# An antibody Fv against a DUF4754 domain-containing protein

The starting design was an antibody Fv of 238 residues, set against the helices and an adjoining loop of a DUF4754 domain-containing protein from Enterobacterales. All structures and binding effects described here came from computation, not measurement.

Target: MSTLFIEAFNALLQRYHFAVSGGFTREEQARFTLQKGLESAVVVAYSCEDTDSAVELQKHVKELIDGNAIPQPI

Starting design: VH: QVQLVESGGGVVRPGRSLRLSCAASGFTLSNYAMNWVRQAPGKGLEWVAYIQYFEGKKYYRDSVKGRFTISRDDSKNTLYLQMNSLRTEDTAVYYCARLQPSSSSSSSSYYYSAVWGLGTTVTVSS VL: DIVMTQSPLSLSVTPGEPASISCRSSQSLFYIYPFYDLDWYLQKPGHSPQLLIYLASVRASGVPDRFSGSGSGTEYTLKISRVEAEDVGVYYCMQDLKRPYTFGQGTKLEIK

Modelled complex:
Amino acid sequence: MSTLFIEAFNALLQRYHFAVSGGFTREEQARFTLQKGLESAVVVAYSCEDTDSAVELQKHVKELIDGNAIPQPI
Amino acid sequence: QVQLVESGGGVVRPGRSLRLSCAASGFTLSNYAMNWVRQAPGKGLEWVAYIQYFEGKKYYRDSVKGRFTISRDDSKNTLYLQMNSLRTEDTAVYYCARLQPSSSSSSSSYYYSAVWGLGTTVTVSS
Amino acid sequence: DIVMTQSPLSLSVTPGEPASISCRSSQSLFYIYPFYDLDWYLQKPGHSPQLLIYLASVRASGVPDRFSGSGSGTEYTLKISRVEAEDVGVYYCMQDLKRPYTFGQGTKLEIK
């Protein structure tokens, strides 16, 4: 991923962990919000012609849909 | 490296039970959705079941629902398939699999691929 | 259930020549443009399946660039630009859009 999308990815993960560890939302809802944030990042990356970043972000979206563990920040 | 090894297959009569095991190494099995996929002799691949990391949710193809139970033991890093009321149609090689490539690693390219076990053979014959 | 239909079911190819395998789904595999939830697997004789292509067009790590995937909606194609002896086996498409996940019937590739 390019630096811009690495930063976006890590920011979305930070928001996820803040929401869950702070008790502000249930983990199921926090996972769904993270998924939707990553989906938006896919569209933006593709619109920027950054196809490699769009592919990597979409892989993370699929992992969330499949119920995988939350990825680690880069 | 990353590996899945199935065991517990055998020859049984219809109506009997078997429990398949799938030992994972090189990754934490419980962090991923884990699948069972089967292949009848001379036939194609057929998805059977999976279990998710999140809340341990389980999903089955209709033909095995109510007869098969997928589970895992996180302390043993092992996936299971409990197969009850076996039918001749269940005769197949059974694979455990992590079907989605990992997206989060700087590791070698082989760790990014889907991971399949070697398979274990189940024969149900009268 | 999403039905996956492959053609041809068998293919005989002279080494060095191209090969093409089609996969049709009973409904669109679209999730987020431009990506489609269609994977291609190769099962070599006596081996477990191995992933070749995911998201319809993305090569898995370590897969030679002579393999390519394309397609959208309900129609997808796997192409091998120059078939090699090591490419022998059965090719499967799989959808992972909706449970239950489903495979095509398989296409057996042989060397003439």

Binder residues carry H: for the heavy chain or L: for the light chain, and unprefixed residues belong to the target. Numbering is sequential along each chain, with no antibody scheme applied.

The light chain lay across the helices. CDR-L1 rested on a largely nonpolar patch formed by Val42, Tyr46, Ala54 and Val55, while L:Asp37 and L:Asp96 made salt bridges with Lys62. The heavy chain covered Asp66 and the loop from Gly67 to Ala69, holding it with backbone hydrogen bonds, and CDR-H3 reached Lys59, His60 and Glu63. Each candidate was compared with the baseline, the best design up to that point.

## The aromatic residues of CDR-L1 and CDR-H2

Introducing H:E55A/L:F35W brought a decline in predicted binding. H:Glu55 had sat near the like-charged Glu28, and L:Phe35 had nestled against Val42, Ala54, Val55 and Gln58. The candidate could not be placed reliably on the target. The larger indole may have cost more than removing the charge gained, but the two effects were not separated.

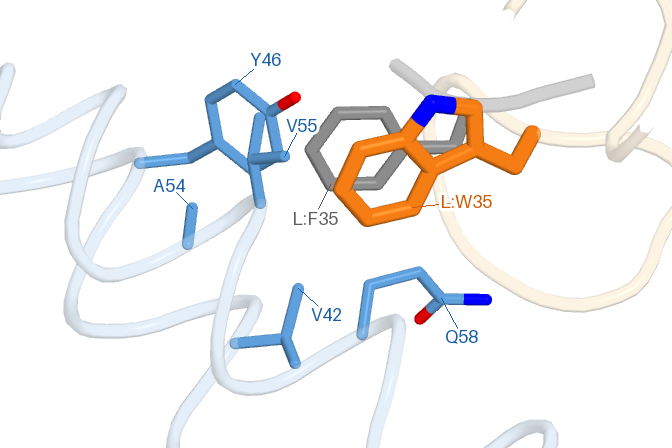
L:F35W is shown with target Val42, Tyr46, Ala54, Val55 and Gln58, the old side chain in gray, the new one in orange and target residues in blue. The close-ups each come from a single predicted structure, whose polar contacts are dashed; only those that persist from model to model count as bonds in the text.

Following L:Y31G, the target was predicted to be bound less well than by the baseline. L:Tyr31 had hydrogen-bonded to Gln35 and Glu39 while lying against Glu39 and Ile65. No dependable binding mode emerged with glycine, which lacks both ring and hydroxyl and may also have loosened CDR-L1.

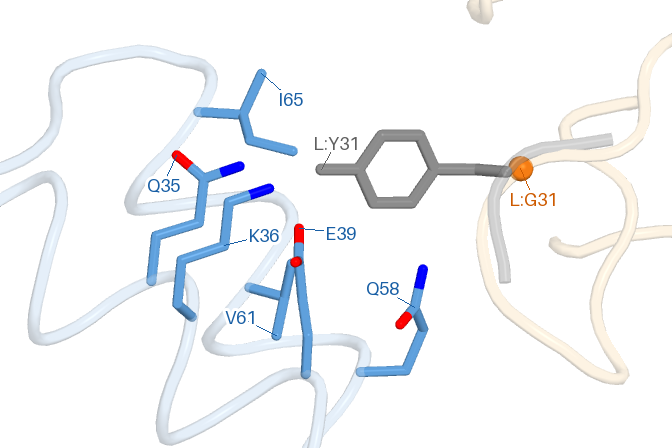
L:Y31G is shown near target Gln35, Glu39 and Ile65.

In the next candidate, H:Y53V/L:R99I rendered the modelled binder less sticky toward the target. H:Tyr53 had covered Asn68 and Ala69 and shared a main-chain hydrogen bond with Gly67, whereas L:Arg99 only grazed Ile65. The new contacts were uncertain, although a short, branched valine would plausibly cover less of the loop.

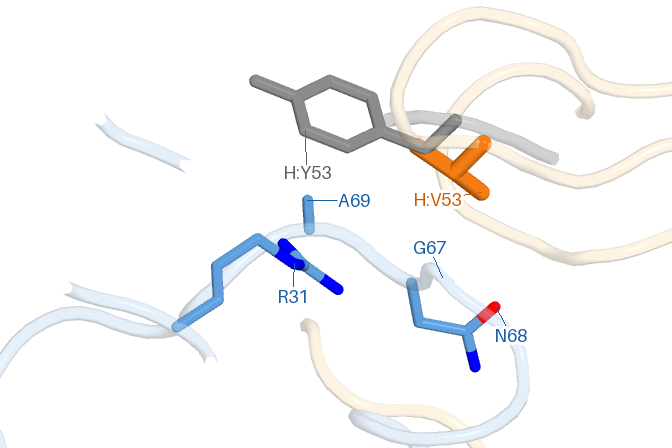
H:Y53V is shown beside target Arg31, Gly67, Asn68 and Ala69.

Computed binding deteriorated after L:F35Q/L:R99Y. A polar amide replaced the phenyl ring on the Val42, Ala54 and Val55 patch, and a bulky ring replaced the arginine at the edge of Ile65. Lost hydrophobic packing was a reasonable suspect, but no trustworthy complex was available to confirm it.

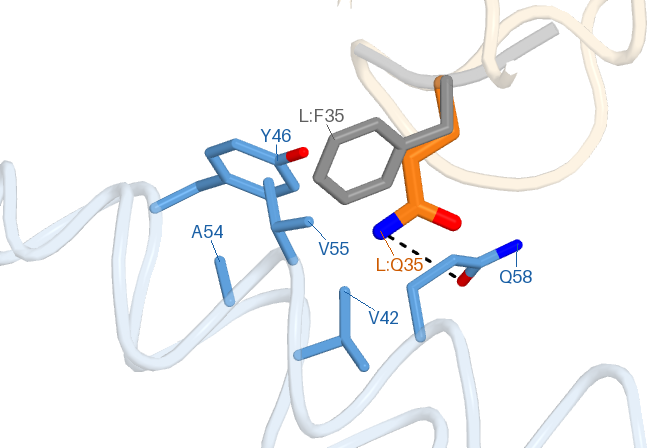
L:F35Q is shown with target Val42, Ala54, Val55 and Gln58.

## CDR-H3 and the heavy-chain contacts from Lys59 to Ala69

Relative to the baseline, H:S102G/H:S103R weakened the predicted association. H:Ser102 had only brushed Lys59 and Glu63, but H:Ser103 had fitted against Lys59 and His60 and hydrogen-bonded to His60 and Glu63. The candidate's orientation was unresolved. Arginine may have been too long for this site, or glycine may have made the loop too flexible.

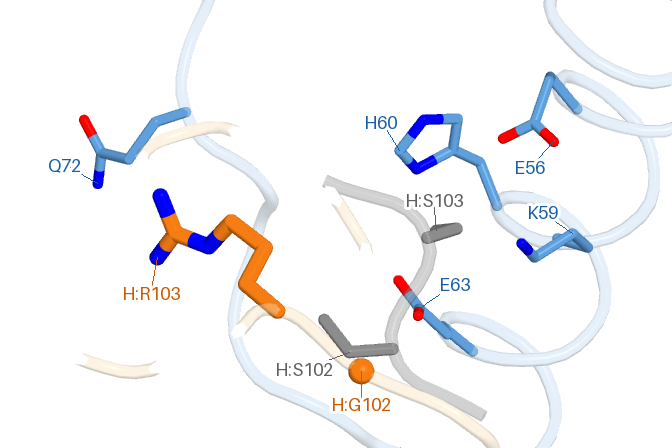
H:S102G/H:S103R, laid onto the earlier design's pose, is shown near target Lys59, His60 and Glu63.

Introducing H:Y50N/H:Y53L lowered the expected binding. H:Tyr50 had made only glancing contact with Asp66, while H:Tyr53 lay over Asn68 and Ala69. No clear placement emerged. As with valine, the result was consistent with a preference for a ring at heavy position 53, though neither replacement was tested alone.

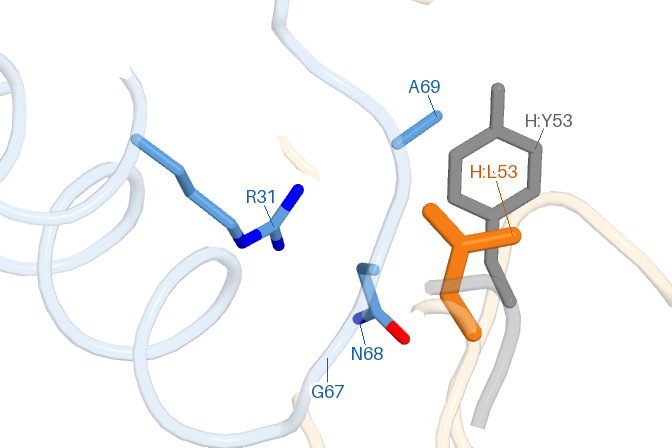
H:Y53L is shown with target Arg31, Gly67, Asn68 and Ala69.

Following H:Q100S/H:S113T, the target was predicted to be bound about as well as by the baseline. H:Gln100 had skimmed Lys62 and Asp66, and the serine instead hydrogen-bonded to Asn68. Heavy position 113 made no lasting contact in either form. H:Pro101 gained packing against Lys59, but hydrogen bonds from H:Ser103 to Glu63 and from L:Tyr54 to Lys59 disappeared. Gains and losses apparently cancelled, and the mutations were not kept.

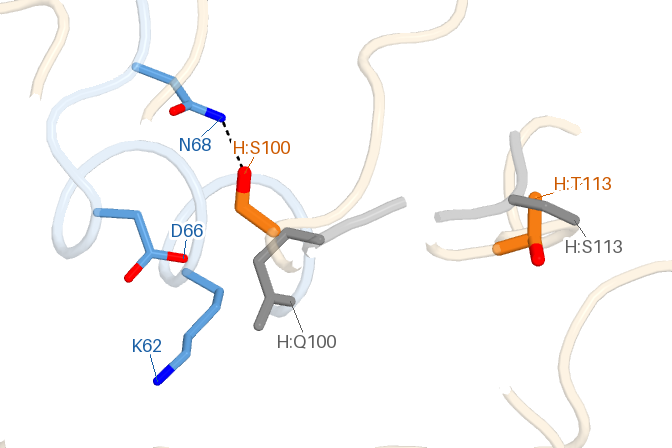
H:Q100S/H:S113T is shown with target Lys62, Asp66 and Asn68.

On its own, H:S103Q made the binder less adherent in the prediction. The serine's close contacts with Lys59, His60 and Glu63 gave way to a poorly defined complex. Because glutamine can also donate and accept hydrogen bonds, the result suggested that serine's small size mattered here.

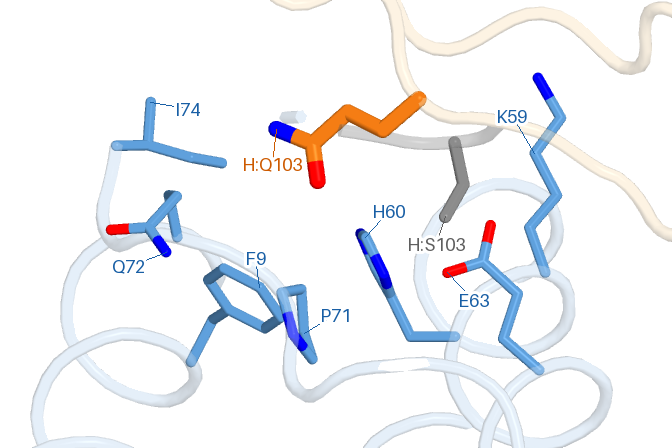
H:S103Q is shown among target Lys59, His60, Glu63, Pro71 and Gln72.

Modelled binding worsened after H:F54W. H:Phe54 had leaned on Glu27, Glu28 and Arg31, with its backbone hydrogen-bonded to that of Gly67. The new arrangement could not be established. Tryptophan retained aromatic character, so its greater bulk or different shape was the likelier difficulty.

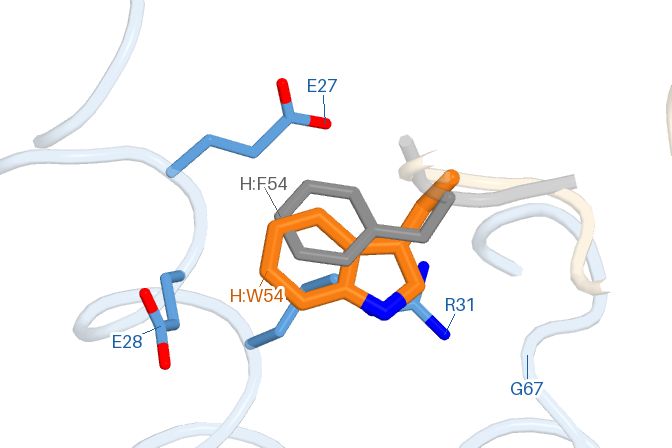
H:F54W is shown beside target Glu27, Glu28, Arg31 and Gly67.

## CDR-L1 and CDR-H3 along the helices

Compared with the baseline, L:P34A/L:Y36R weakened the computed association. L:Pro34 had rested against Tyr46, while L:Tyr36 had no persistent contact with the target. The candidate's geometry remained uncertain. Proline both stacks well on aromatic rings and restrains the backbone, so alanine may have sacrificed either benefit, and arginine could have disturbed the loop indirectly.

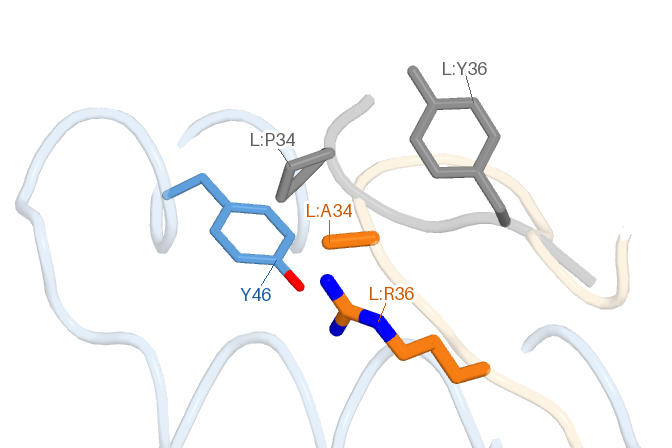
L:P34A/L:Y36R is shown with target Tyr46.

Introducing H:S103E/L:F35Y produced a drop in predicted binding. Glutamate put a negative charge where serine had bonded to the acidic Glu63, and tyrosine added a hydroxyl where phenylalanine had met Val42, Ala54 and Val55. Charge repulsion and burial of a polar group were both plausible costs, but the complex was too uncertain to distinguish them.

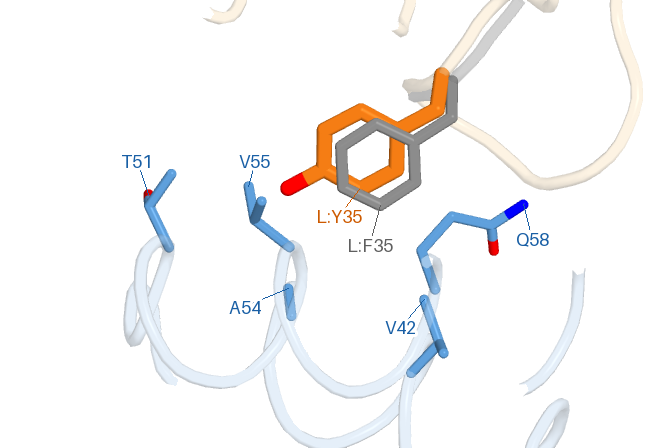
L:F35Y is shown near target Val42, Thr51, Ala54, Val55 and Gln58.

Following H:P101Y/L:P34W, the target was expected to be held less well than by the baseline. H:Pro101 had scarcely reached Glu63, and L:Pro34 had lain against Tyr46. Exchanging both prolines for large aromatics may have reshaped their loops, although no reliable structure showed this. The starting design remained the baseline.

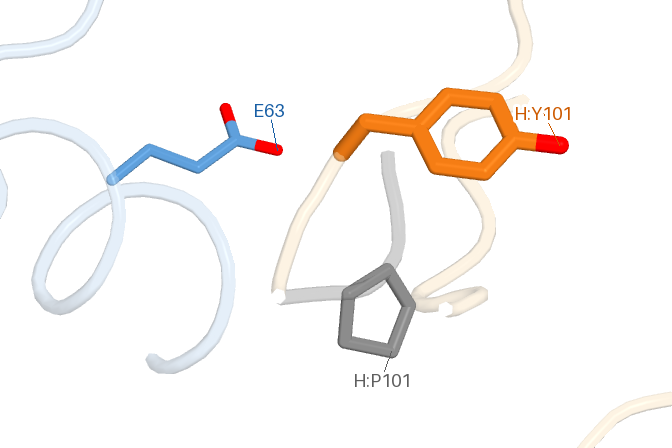
H:P101Y, laid onto the earlier design's pose, is shown beside target Glu63.

## Around Asp66 and Lys59

Together, H:Q52R/L:Y54W rendered the modelled binder stickier toward the target. H:Gln52 had contacted Asp66 and Gly67 and hydrogen-bonded to the Asp66 backbone, whereas arginine simply lay against Asp66. In the framework, L:Trp54 kept the tyrosine's packing against Lys59 without its hydrogen bond. Elsewhere, H:Tyr112 settled against Lys59 and L:Ile32 against Val43, while hydrogen bonds were lost between H:Tyr53 and Gly67, H:Ser103 and Glu63, and L:Asp96 and Lys62. Broader packing and a positive charge near Asp66 may have outweighed those losses. Neither mutation could be credited alone, and both entered the baseline.

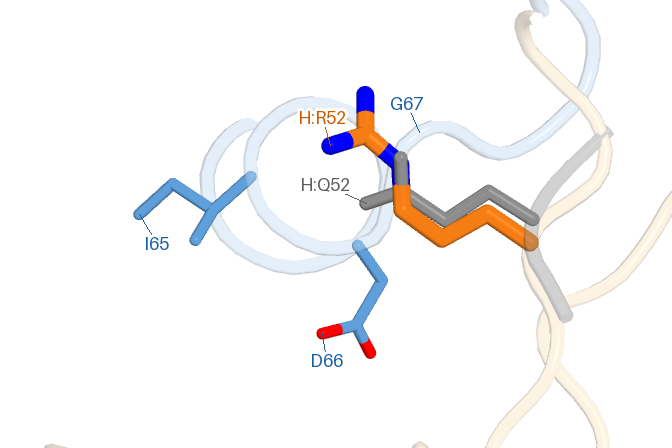
H:Q52R is shown with target Ile65, Asp66 and Gly67.

Predicted binding improved after H:Q100N. In the new baseline, H:Gln100 had lain against Lys62. Asparagine preserved that contact and added a hydrogen bond to Asp66, probably because a side chain shorter by one methylene positioned the amide better. H:Arg52 also gained a hydrogen bond to the Asp66 backbone, as did H:Tyr112 to the Glu56 side chain. The mutation was carried forward.

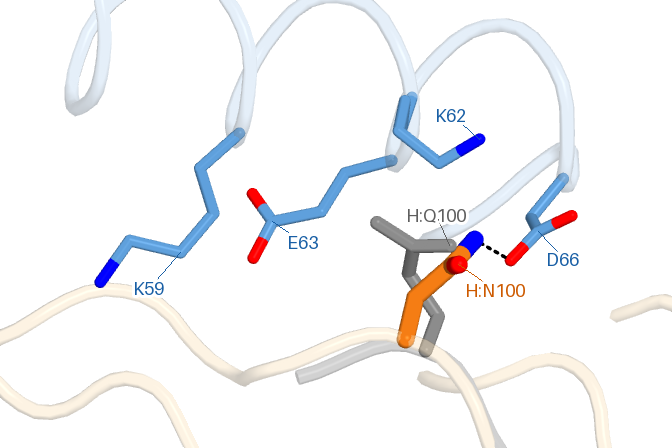
H:Q100N is shown among target Lys59, Lys62, Glu63 and Asp66.

## The nonpolar patch and the Asp66 site

Relative to the baseline, L:F35I greatly weakened the predicted association. Phenylalanine had spanned Val42, Ala54, Val55 and Gln58, but isoleucine reached only Gln58. L:Ile32 also left Val43, and H:Arg52 lost its bond to the Asp66 backbone. Restored backbone bonds from H:Tyr53 to Gly67 and L:Asp96 to Lys62 did not compensate, nor did new packing of L:Tyr31 against Val61. Hydrophobicity alone seemed insufficient without the reach of a flat ring, and phenylalanine stayed.

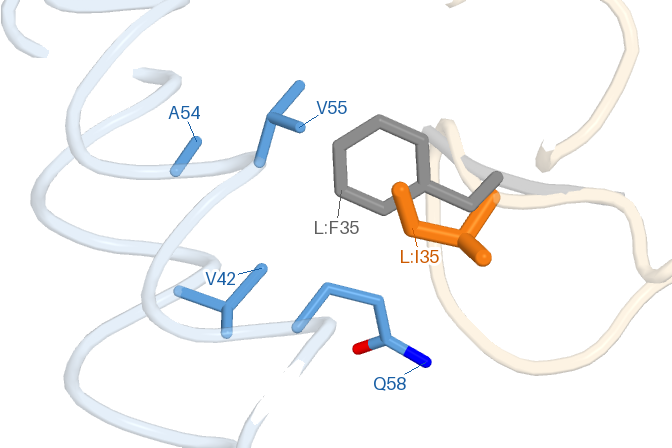
L:F35I is shown with target Val42, Ala54, Val55 and Gln58.

Introducing H:Y50R led to a decline in computed binding. By this stage H:Tyr50 was hydrogen-bonded to both the backbone and the side chain of Asp66, and arginine replaced those bonds with a salt bridge. The ion pair may not have repaid the cost of desolvating another charge, particularly near H:Arg52. The baseline was unchanged.

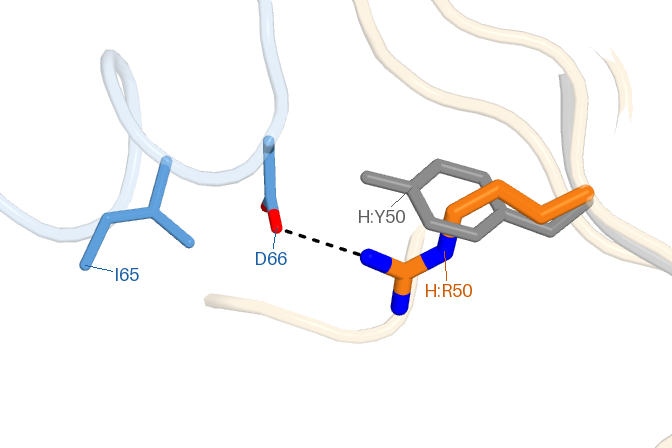
H:Y50R is shown beside target Ile65 and Asp66.

Following H:A33L/H:E55R, the target was predicted to be bound far better than by the baseline. H:Leu33 retained alanine's packing against Asp66 and its backbone hydrogen bond to Asn68. H:Arg55 found no stable partner, but the like-charge encounter with Glu28 was gone. H:Arg52 gained a hydrogen bond to the Ile65 backbone, H:Pro101 met Lys59, and H:Tyr110 made a backbone hydrogen bond to Glu56. Fuller packing by leucine and relief of repulsion could each have contributed, though their shares were unknown. Both mutations were kept.

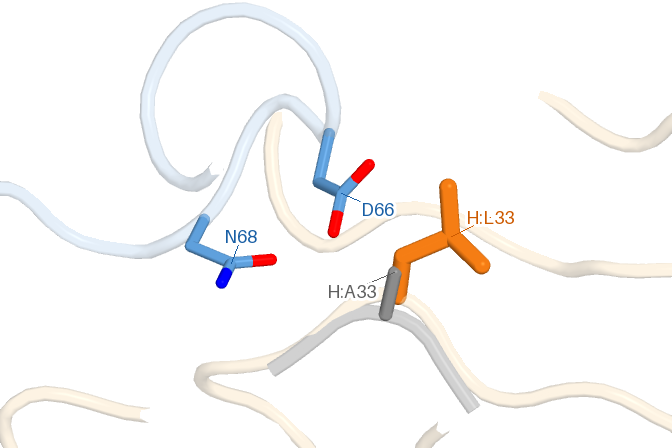
H:A33L is shown with target Asp66 and Asn68.

## The interface as a whole

The best design overall carried H:A33L/H:Q52R/H:E55R/H:Q100N/L:Y54W. It had a confidently modelled interface and was predicted to bind far better than the starting design.

Final design: VH: QVQLVESGGGVVRPGRSLRLSCAASGFTLSNYLMNWVRQAPGKGLEWVAYIRYFRGKKYYRDSVKGRFTISRDDSKNTLYLQMNSLRTEDTAVYYCARLNPSSSSSSSSYYYSAVWGLGTTVTVSS VL: DIVMTQSPLSLSVTPGEPASISCRSSQSLFYIYPFYDLDWYLQKPGHSPQLLIWLASVRASGVPDRFSGSGSGTEYTLKISRVEAEDVGVYYCMQDLKRPYTFGQGTKLEIK

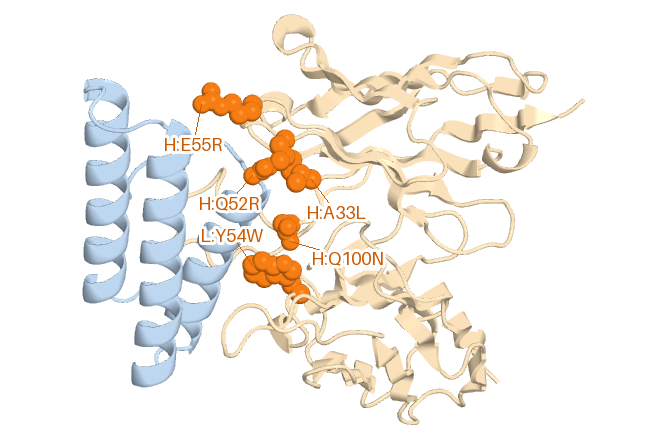
The whole final complex is shown with the target in pale blue, the binder in pale orange and the side chains that differ from the start as orange spheres.

On the light-chain side, the predictions favored L:Phe35 over the Val42, Ala54 and Val55 patch, L:Tyr31 beside Gln35 and Glu39, and, less certainly, L:Pro34 against Tyr46. The acidic L:Asp37 and L:Asp96 were never varied but remained paired with Lys62. A broad aromatic, L:Trp54, suited the long side chains of Lys59 and Lys62.

On the heavy-chain side, they favored surrounding Asp66 with the short amide of H:Asn100, the nonpolar H:Leu33 and the hydrogen-bond donors of H:Arg52, with no acid at heavy position 55 near Glu28. Of the retained mutations, only H:Q100N was isolated. The predictions also favored the small, polar H:Ser103 beside Glu63, the phenyl ring of H:Phe54 against Glu27, Glu28 and Arg31, and probably H:Tyr53 over Asn68 and Ala69.

The changes to avoid, by the same predictions, were enlarging H:Ser103 or H:Phe54, removing the rings of L:Tyr31 or L:Phe35, and trading H:Tyr50 for a salt-bridging arginine. In the models, this target rewarded side chains of the appropriate length and shape more consistently than it rewarded hydrophobicity or opposite charge alone.